The target was DNA mimic protein DMP19 C-terminal domain-containing protein, from an unclassified Bacillus.

Target sequence: MKNKAKRNDAPNRDEIWNTVLATLTITEDLEDNPTLRESSILFYYYAELESGGHEAWLNWLSEDIAQAGIDNYLNELTDILKKIGADSYAEILYTYGKDMWELHLALENSGKGEKRFYEIIHKADAAYYKLDGNLQLLIEDYFVENYSQLVGEN

Starting minibinder sequence: DEDEEEEEEVKEMIEIANELIEEVEEEVEKSDDEEEIEELEQLIMVLQGFLFFLYVILARIKRKMKRQ

Predicted starting complex, target first:
Amino acid sequence: MKNKAKRNDAPNRDEIWNTVLATLTITEDLEDNPTLRESSILFYYYAELESGGHEAWLNWLSEDIAQAGIDNYLNELTDILKKIGADSYAEILYTYGKDMWELHLALENSGKGEKRFYEIIHKADAAYYKLDGNLQLLIEDYFVENYSQLVGEN
Amino acid sequence: DEDEEEEEEVKEMIEIANELIEEVEEEVEKSDDEEEIEELEQLIMVLQGFLFFLYVILARIKRKMKRQ
């Protein structure tokens, strides 16, 4: 049954995951598809956390955060996290998100606050790792529930 | 230009990873040895993790290219 998704059959969860990720990487304008945009925001947060923690997330998403403003960016991300049932992850961002961003900017612009920055980063990362993979499951559920909207079968 | 080469290489690795996953899945279907199935399913998990990592790299490359 697992290989039938190649033609038109219902894909399994791994196939859905991979197809959505492929779609996210080839889609140039996410603003026209709100569900795909939200999936992109979720994916980038999850991907960077799994790669290098909140420091990686700040580094790779810094232009997006700066463009939206930290309050707007965090509101959108935490709203999406809560929508998919990831409230515990949203709490991490409520607790540390603004401080992490402001310290990231201070460090990047003037080299100040390095010790405090990494103290906050390590606390946020520890809270993330304590939840031990639940975020992936919630994102997978969201992808499954919204598959047709995400891959253009609307 | 260098970023475009990296993007192309990562896309090729993604294709290879997908082909490997399909091949291992076919071996699972052909096997009636429970120990072999367990080992093959573990390999699929590893390949799936590698595939995820490739998408992370690809996303980073594409973001870097947009900055230029």

All structures and binding outcomes here are computed predictions, with no measurements behind them.

## Design 1: E22D and L51N

In the starting binder, the initial template, Glu22 had no persistent target contact and Leu51 lay against target Asn18. With E22D and L51N, predicted binding worsened, and the template was kept. Asn51 hydrogen-bonded to target Asn18, while Asp22 sat near target Glu15. Charge repulsion or lost nonpolar packing may have outweighed the new bond.

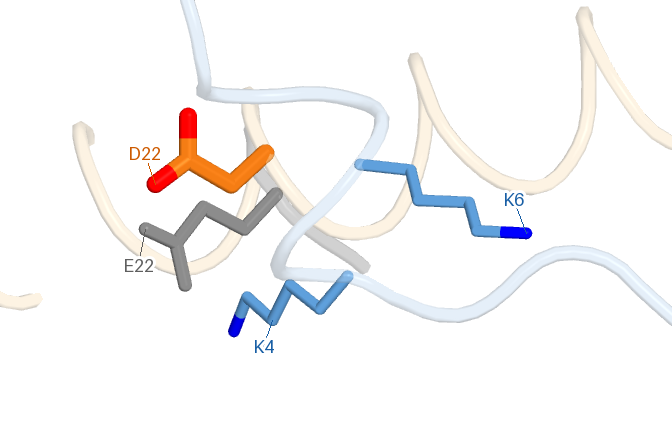
The E22D change with target Lys4 and Lys6; close-ups show old side chains in gray, new ones in orange and target residues in blue. Here and below, any dashes link polar atoms that lie close in one sampled model; a bond that most other predictions lack is treated as absent in the text.

## Design 2: E25S and R63N

Binder Glu25 lay near the like-charged target Glu15, while Arg63 touched target Tyr44, hydrogen-bonded to the Trp60 backbone and formed a salt bridge with Asp64. The E25S, R63N variant was predicted to lose affinity and was dropped. Ser25 made no lasting contact, and Asn63 only grazed arginine's former partners, probably being too short and lacking the charge to hold them.

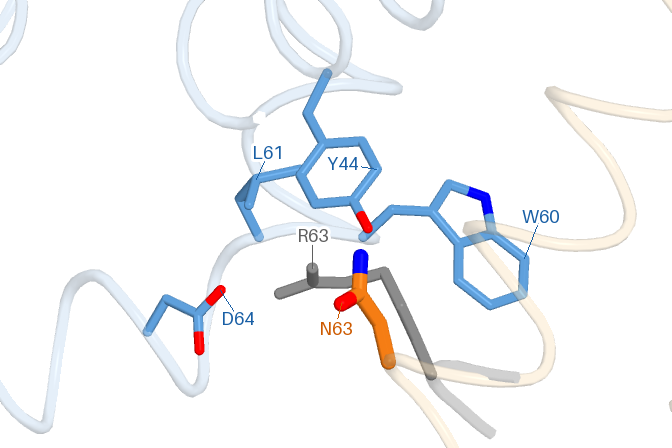
R63N with target Tyr44, Trp60, Leu61 and Asp64.

## Design 3: E29K and R67M

Binder Glu29 brushed the target's N-terminus, and Arg67 bonded to the target's Trp60 backbone and Glu63 carboxylate. In the presence of E29K and R67M, modelled binding appeared essentially unaffected, and the template stood. Lys29 had no stable partner, while Met67 still rested on target Glu63, suggesting that Arg67's polar bonds were dispensable in this setting.

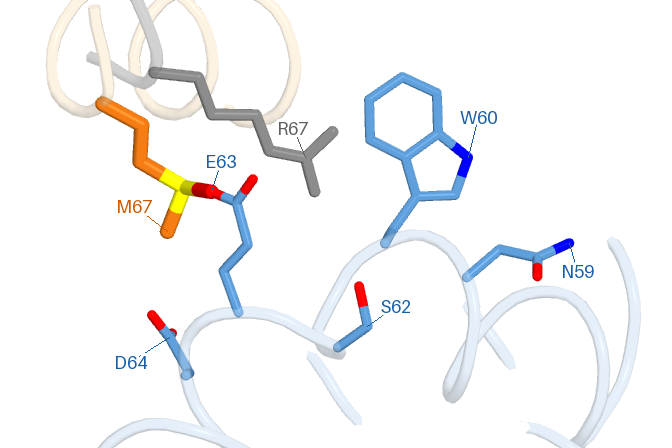
R67M with target Asn59, Trp60, Ser62, Glu63 and Asp64.

## Design 4: E25Y and A59P

E25Y replaced the binder glutamate near target Glu15, and A59P an alanine lying against target Tyr44. Predicted binding improved, and this design became the template. Tyr25 packed against and hydrogen-bonded to target Asp14, while Pro59 kept the Tyr44 contact. Exchanging repulsion for a bond plausibly helped, although proline's effect could not be separated. Binder Arg60 also gained a hydrogen bond to target Ser51, while Val56 loosened from target Ala47.

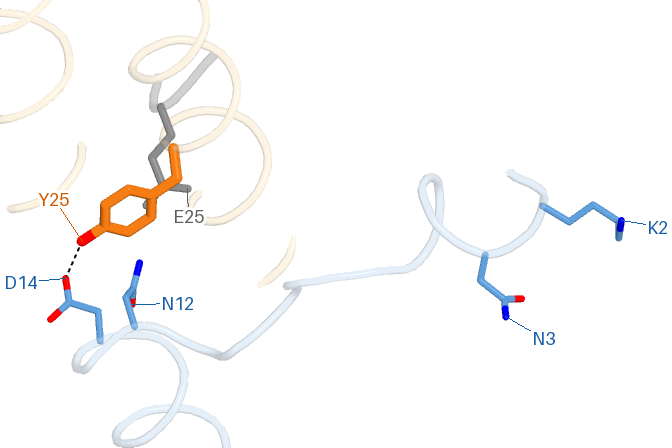
E25Y with target Lys2, Asn3, Asn12 and Asp14.

## Design 5: Q48L and V56F

Binder Gln48 lay against target Asp14 and hydrogen-bonded to Asn18; Val56 skimmed target Ala47 and Ser51. The Q48L, V56F variant was expected to lose much of its affinity and was discarded. No reliable complex emerged. Leucine could not supply glutamine's hydrogen bond, and phenylalanine may have crowded the target helix.

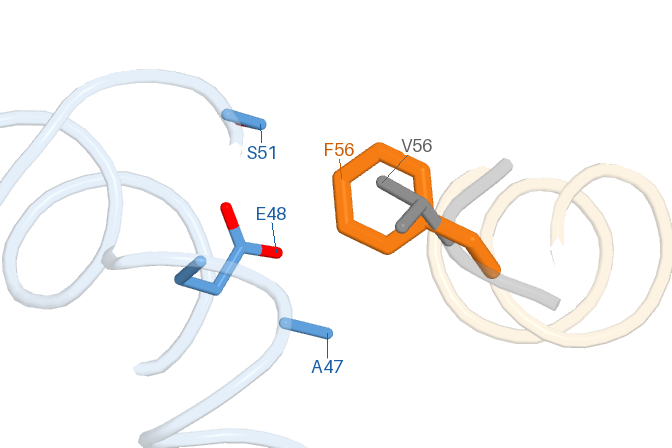
V56F with target Ala47, Glu48 and Ser51.

## Design 6: Q48S and K62Q

Q48S shortened the binder's link to target Asp14 and Asn18, and K62Q replaced a lysine bonded to the target's Thr25 backbone. With both present, computed binding appeared diminished, so the template remained. Ser48 lost steady contact, Gln62 scarcely reached target Thr25, and Tyr25 stopped packing against target Asp14. Both new side chains were probably too short.

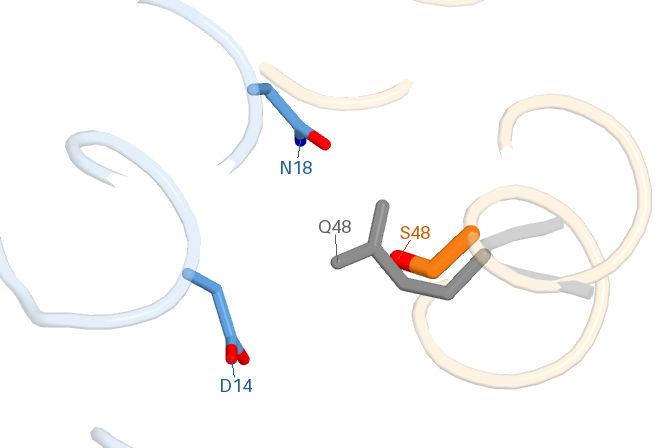
Q48S with target Asp14 and Asn18.

## Design 7: F52Y and L58Q

Binder Phe52 nestled among target Phe43, Tyr46, Ala47 and Glu50, and Leu58 rested on target Thr25. With F52Y and L58Q, predicted binding worsened sharply, and neither change was kept. The binder could not be placed with confidence. Both changes added polar groups to nonpolar contacts, where shedding water may have been costly.

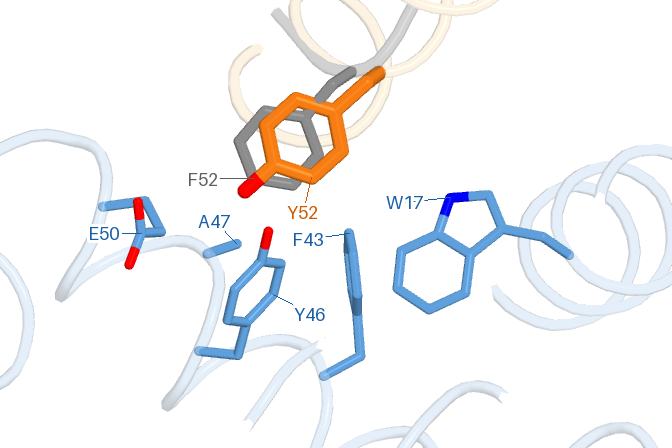
F52Y with target Trp17, Phe43, Tyr46, Ala47 and Glu50.

## Design 8: R63K and R67M

In the template, Arg63 engaged target Trp60, Leu61 and Asp64, while Arg67 engaged target Asn59, Trp60 and Glu63. The R63K, R67M variant was predicted to lose affinity heavily and was set aside. Lys63 preserved the Trp60 backbone bond and Asp64 salt bridge, but Met67 merely grazed Trp60. Because R67M had been tolerated in design 3, the loss may have reflected the altered template or the removal of both arginines together.

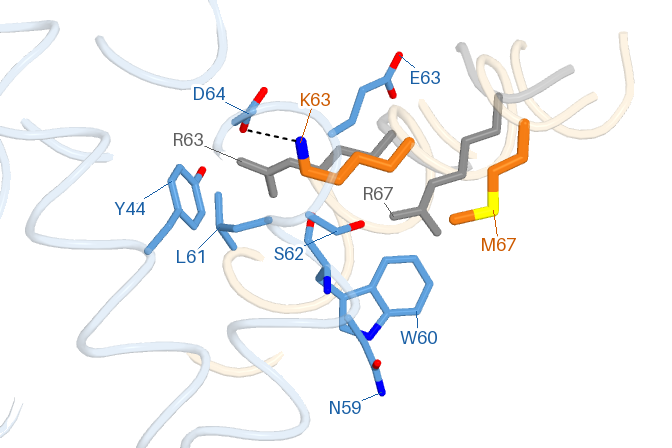
R63K and R67M with target Tyr44 and Asn59 through Asp64.

## Design 9: P59V and R63K

P59V replaced the binder proline touching target Tyr44, and R63K again replaced the arginine paired with target Asp64. In their presence, modelled binding appeared about the same, and the template was retained. Val59 and Lys63 both touched target Tyr44, and the salt bridge survived. Lysine thus seemed adequate with Arg67 intact, although valine may have masked a cost.

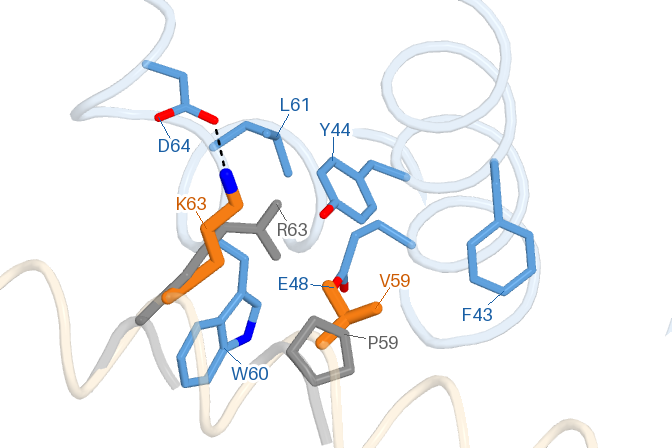
R63K and P59V with target Phe43, Tyr44, Glu48, Trp60, Leu61 and Asp64.

## Design 10: F52I and R60Q

Binder Phe52 occupied the patch around target Phe43 and Tyr46, while Arg60 bonded to target Glu48 and Ser51 and lay against Trp60. With F52I and R60Q, predicted binding fell steeply, and the design was dropped. No dependable binding mode was found. Isoleucine may have filled the aromatic patch poorly, and glutamine could not form the salt bridge to target Glu48.

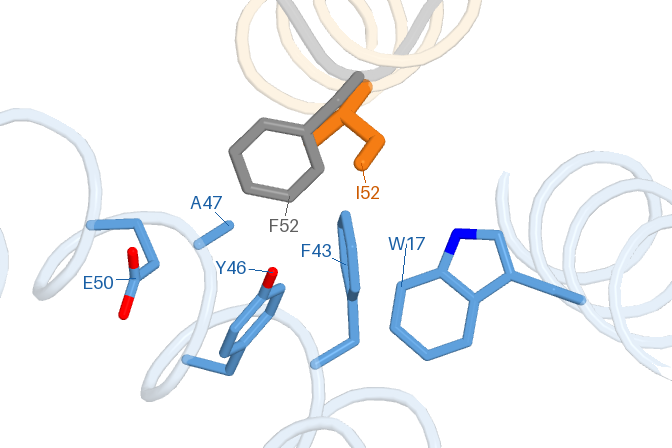
F52I with target Trp17, Phe43, Tyr46, Ala47 and Glu50.

## Design 11: N18Y and R63I

The binder's Asn18 only brushed the target's Asn18, whereas Arg63 bonded to target Trp60 and Asp64. The N18Y, R63I variant was expected to bind far more weakly and was not adopted. Its placement was uncertain. Isoleucine could make neither of arginine's bonds, a likely cost, though the bulky tyrosine could also have interfered.

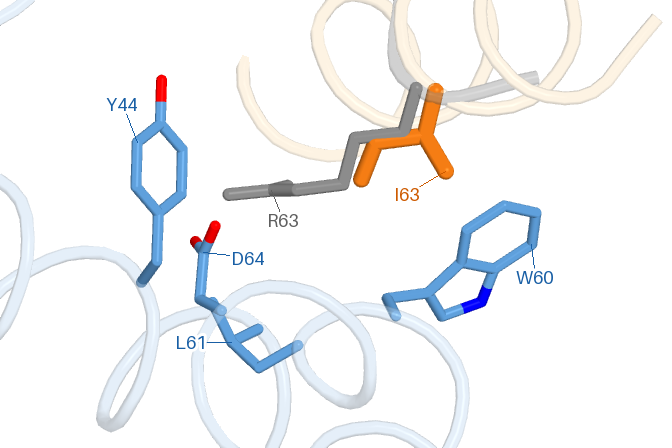
R63I with target Tyr44, Trp60, Leu61 and Asp64.

## Design 12: F52H and R63L

F52H altered the binder ring beside target Phe43 and Tyr46, and R63L removed the charge facing target Asp64. In their presence, computed binding appeared greatly diminished, leaving the template in place. No credible complex was obtained. Histidine was probably too small and polar for the patch, and leucine offered no salt bridge; either could have been responsible.

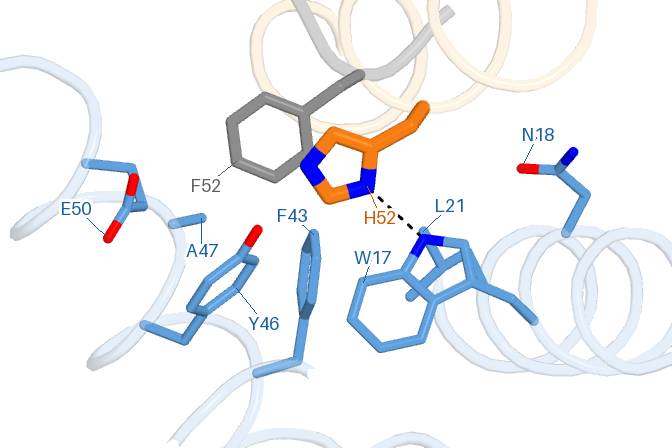
F52H with target Trp17, Asn18, Leu21, Phe43, Tyr46, Ala47 and Glu50.

## Design 13: N18Q and L51T

Binder Asn18 and Leu51 both faced target Asn18, the former lightly and the latter in close contact. With N18Q and L51T, predicted binding worsened greatly, and both changes were discarded. The binder's position was unresolved. As in design 1, a smaller, polar residue had replaced Leu51, hinting that its nonpolar bulk mattered.

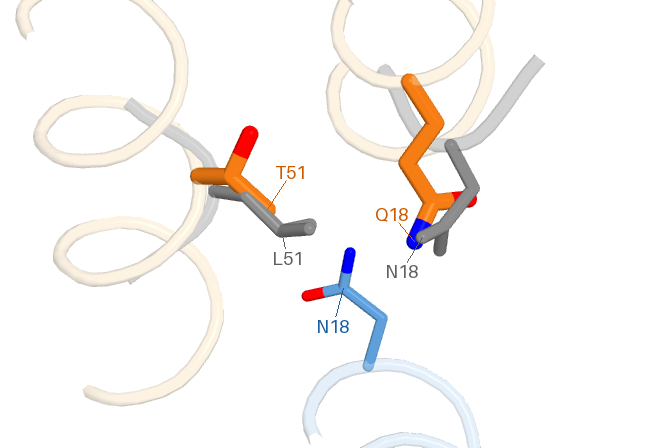
N18Q and L51T with target Asn18.

## Design 14: E19D and Y55F

Binder Glu19 had no regular target partner. Tyr55 lay against target Leu21, Ala22, Thr25 and Phe43 and hydrogen-bonded to the Ala22 backbone. The E19D, Y55F variant was predicted to lose affinity and was not kept. Asp19 remained unengaged, and Phe55 lost the hydrogen bond and the Thr25 contact but reached target Asn18. Those losses, or aspartate's lower helix propensity, may have contributed.

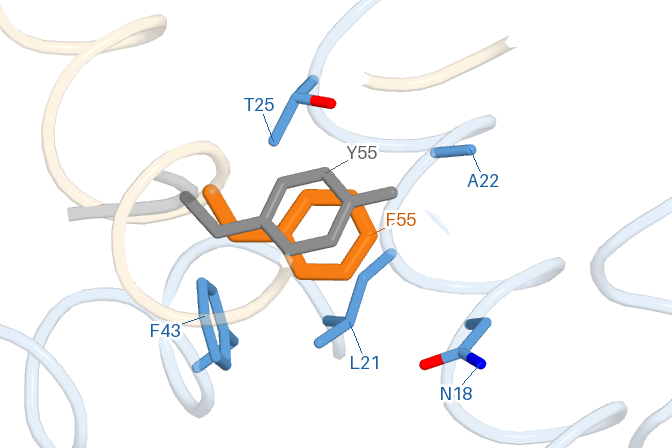
Y55F with target Asn18, Leu21, Ala22, Thr25 and Phe43.

## Design 15: F53Y and Y55F

F53Y altered a binder residue without steady target contact, while Y55F again removed the hydroxyl bonded to target Ala22. With this pair, modelled binding appeared enhanced, and the design became the template. Phe55 touched target Asn18, Leu21, Ala22, Thr25 and Phe43, and Arg63 regained target Tyr44. The hydroxyl at position 55 therefore seemed unnecessary. Tyr53 stayed off the interface, so contacts did not fully explain the contrast with design 14.

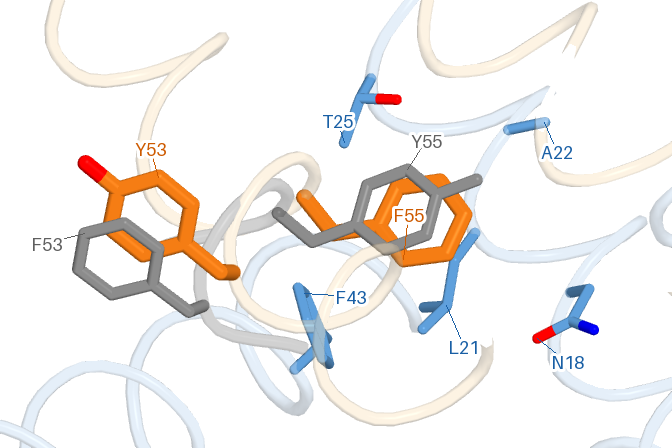
Y55F and F53Y with target Asn18, Leu21, Ala22, Thr25 and Phe43.

## Design 16: P59I and R60H

Binder Pro59 touched target Thr25 and Tyr44, and Arg60 formed a salt bridge with target Glu48 and lay against Trp60. With P59I and R60H, predicted binding improved, and both changes entered the template. Ile59 packed against target Phe43 and Tyr44, while Phe55 withdrew from target Asn18 and Phe43. His60 both packed against and hydrogen-bonded to target Glu48 and Trp60. The gain may have come from either new fit or from relieving proline's strain on the helix.

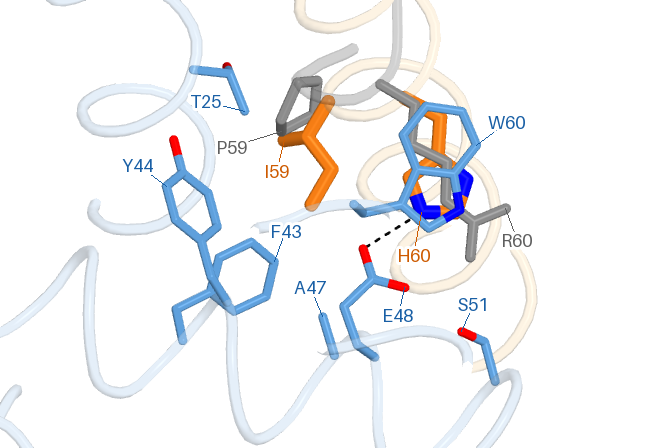
R60H and P59I with target Thr25, Phe43, Tyr44, Ala47, Glu48, Ser51 and Trp60.

## Design 17: Q48R and H60D

Binder Gln48 contacted target Asp14 and Asn18, and His60 bonded to target Glu48 and Trp60. The Q48R, H60D variant was predicted to lose much of its affinity and was dropped. No trustworthy complex resulted. Aspartate would likely have repelled target Glu48, and arginine may have been too large for glutamine's site.

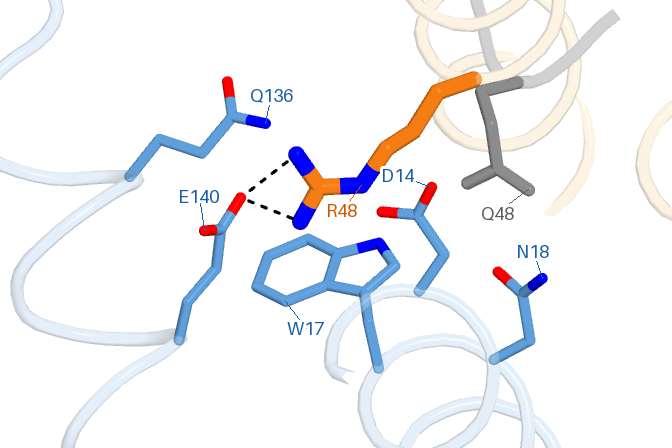
Q48R with target Asp14, Trp17, Asn18, Gln136 and Glu140.

## Final design and target preferences

Design 16 was the best overall, with a confidently modelled interface and far better predicted binding than the start. It carried E25Y, F53Y, Y55F, A59I and R60H.

Final sequence: DEDEEEEEEVKEMIEIANELIEEVYEEVEKSDDEEEIEELEQLIMVLQGFLFYLFVILIHIKRKMKRQ

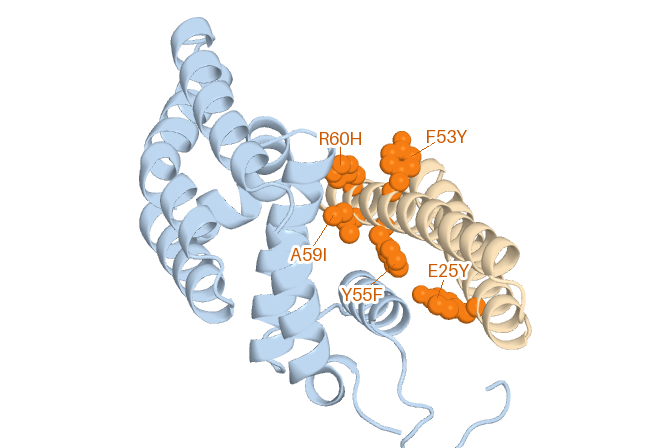
The final complex, with the target pale blue, the binder pale orange and side chains differing from the start as orange spheres.

Because changes came in pairs, individual preferences remained inferences. The predictions favored a nonpolar center on the binder's second helix: Phe52 against target Trp17, Phe43, Tyr46, Ala47 and Glu50; Phe55 against Leu21 and Ala22; Ile59 against Phe43 and Tyr44; and Leu51 and Leu58 against Asn18 and Thr25, respectively.

Around this center, they favored hydrogen-bonding side chains with enough reach: Tyr25 and Gln48 at target Asp14 and Asn18, His60 at Glu48 and Trp60, and Lys62 at the Thr25 backbone. Long, positive residues at binder positions 63 and 67 suited target Asp64 and Glu63.

The predictions argued against acidic residues facing target carboxylates, polar replacements for Leu51 or Leu58, added bulk at position 56 and replacing both Arg63 and Arg67 together. Every design that replaced Gln48 or Phe52, or removed the charge at position 63, had weaker predicted binding.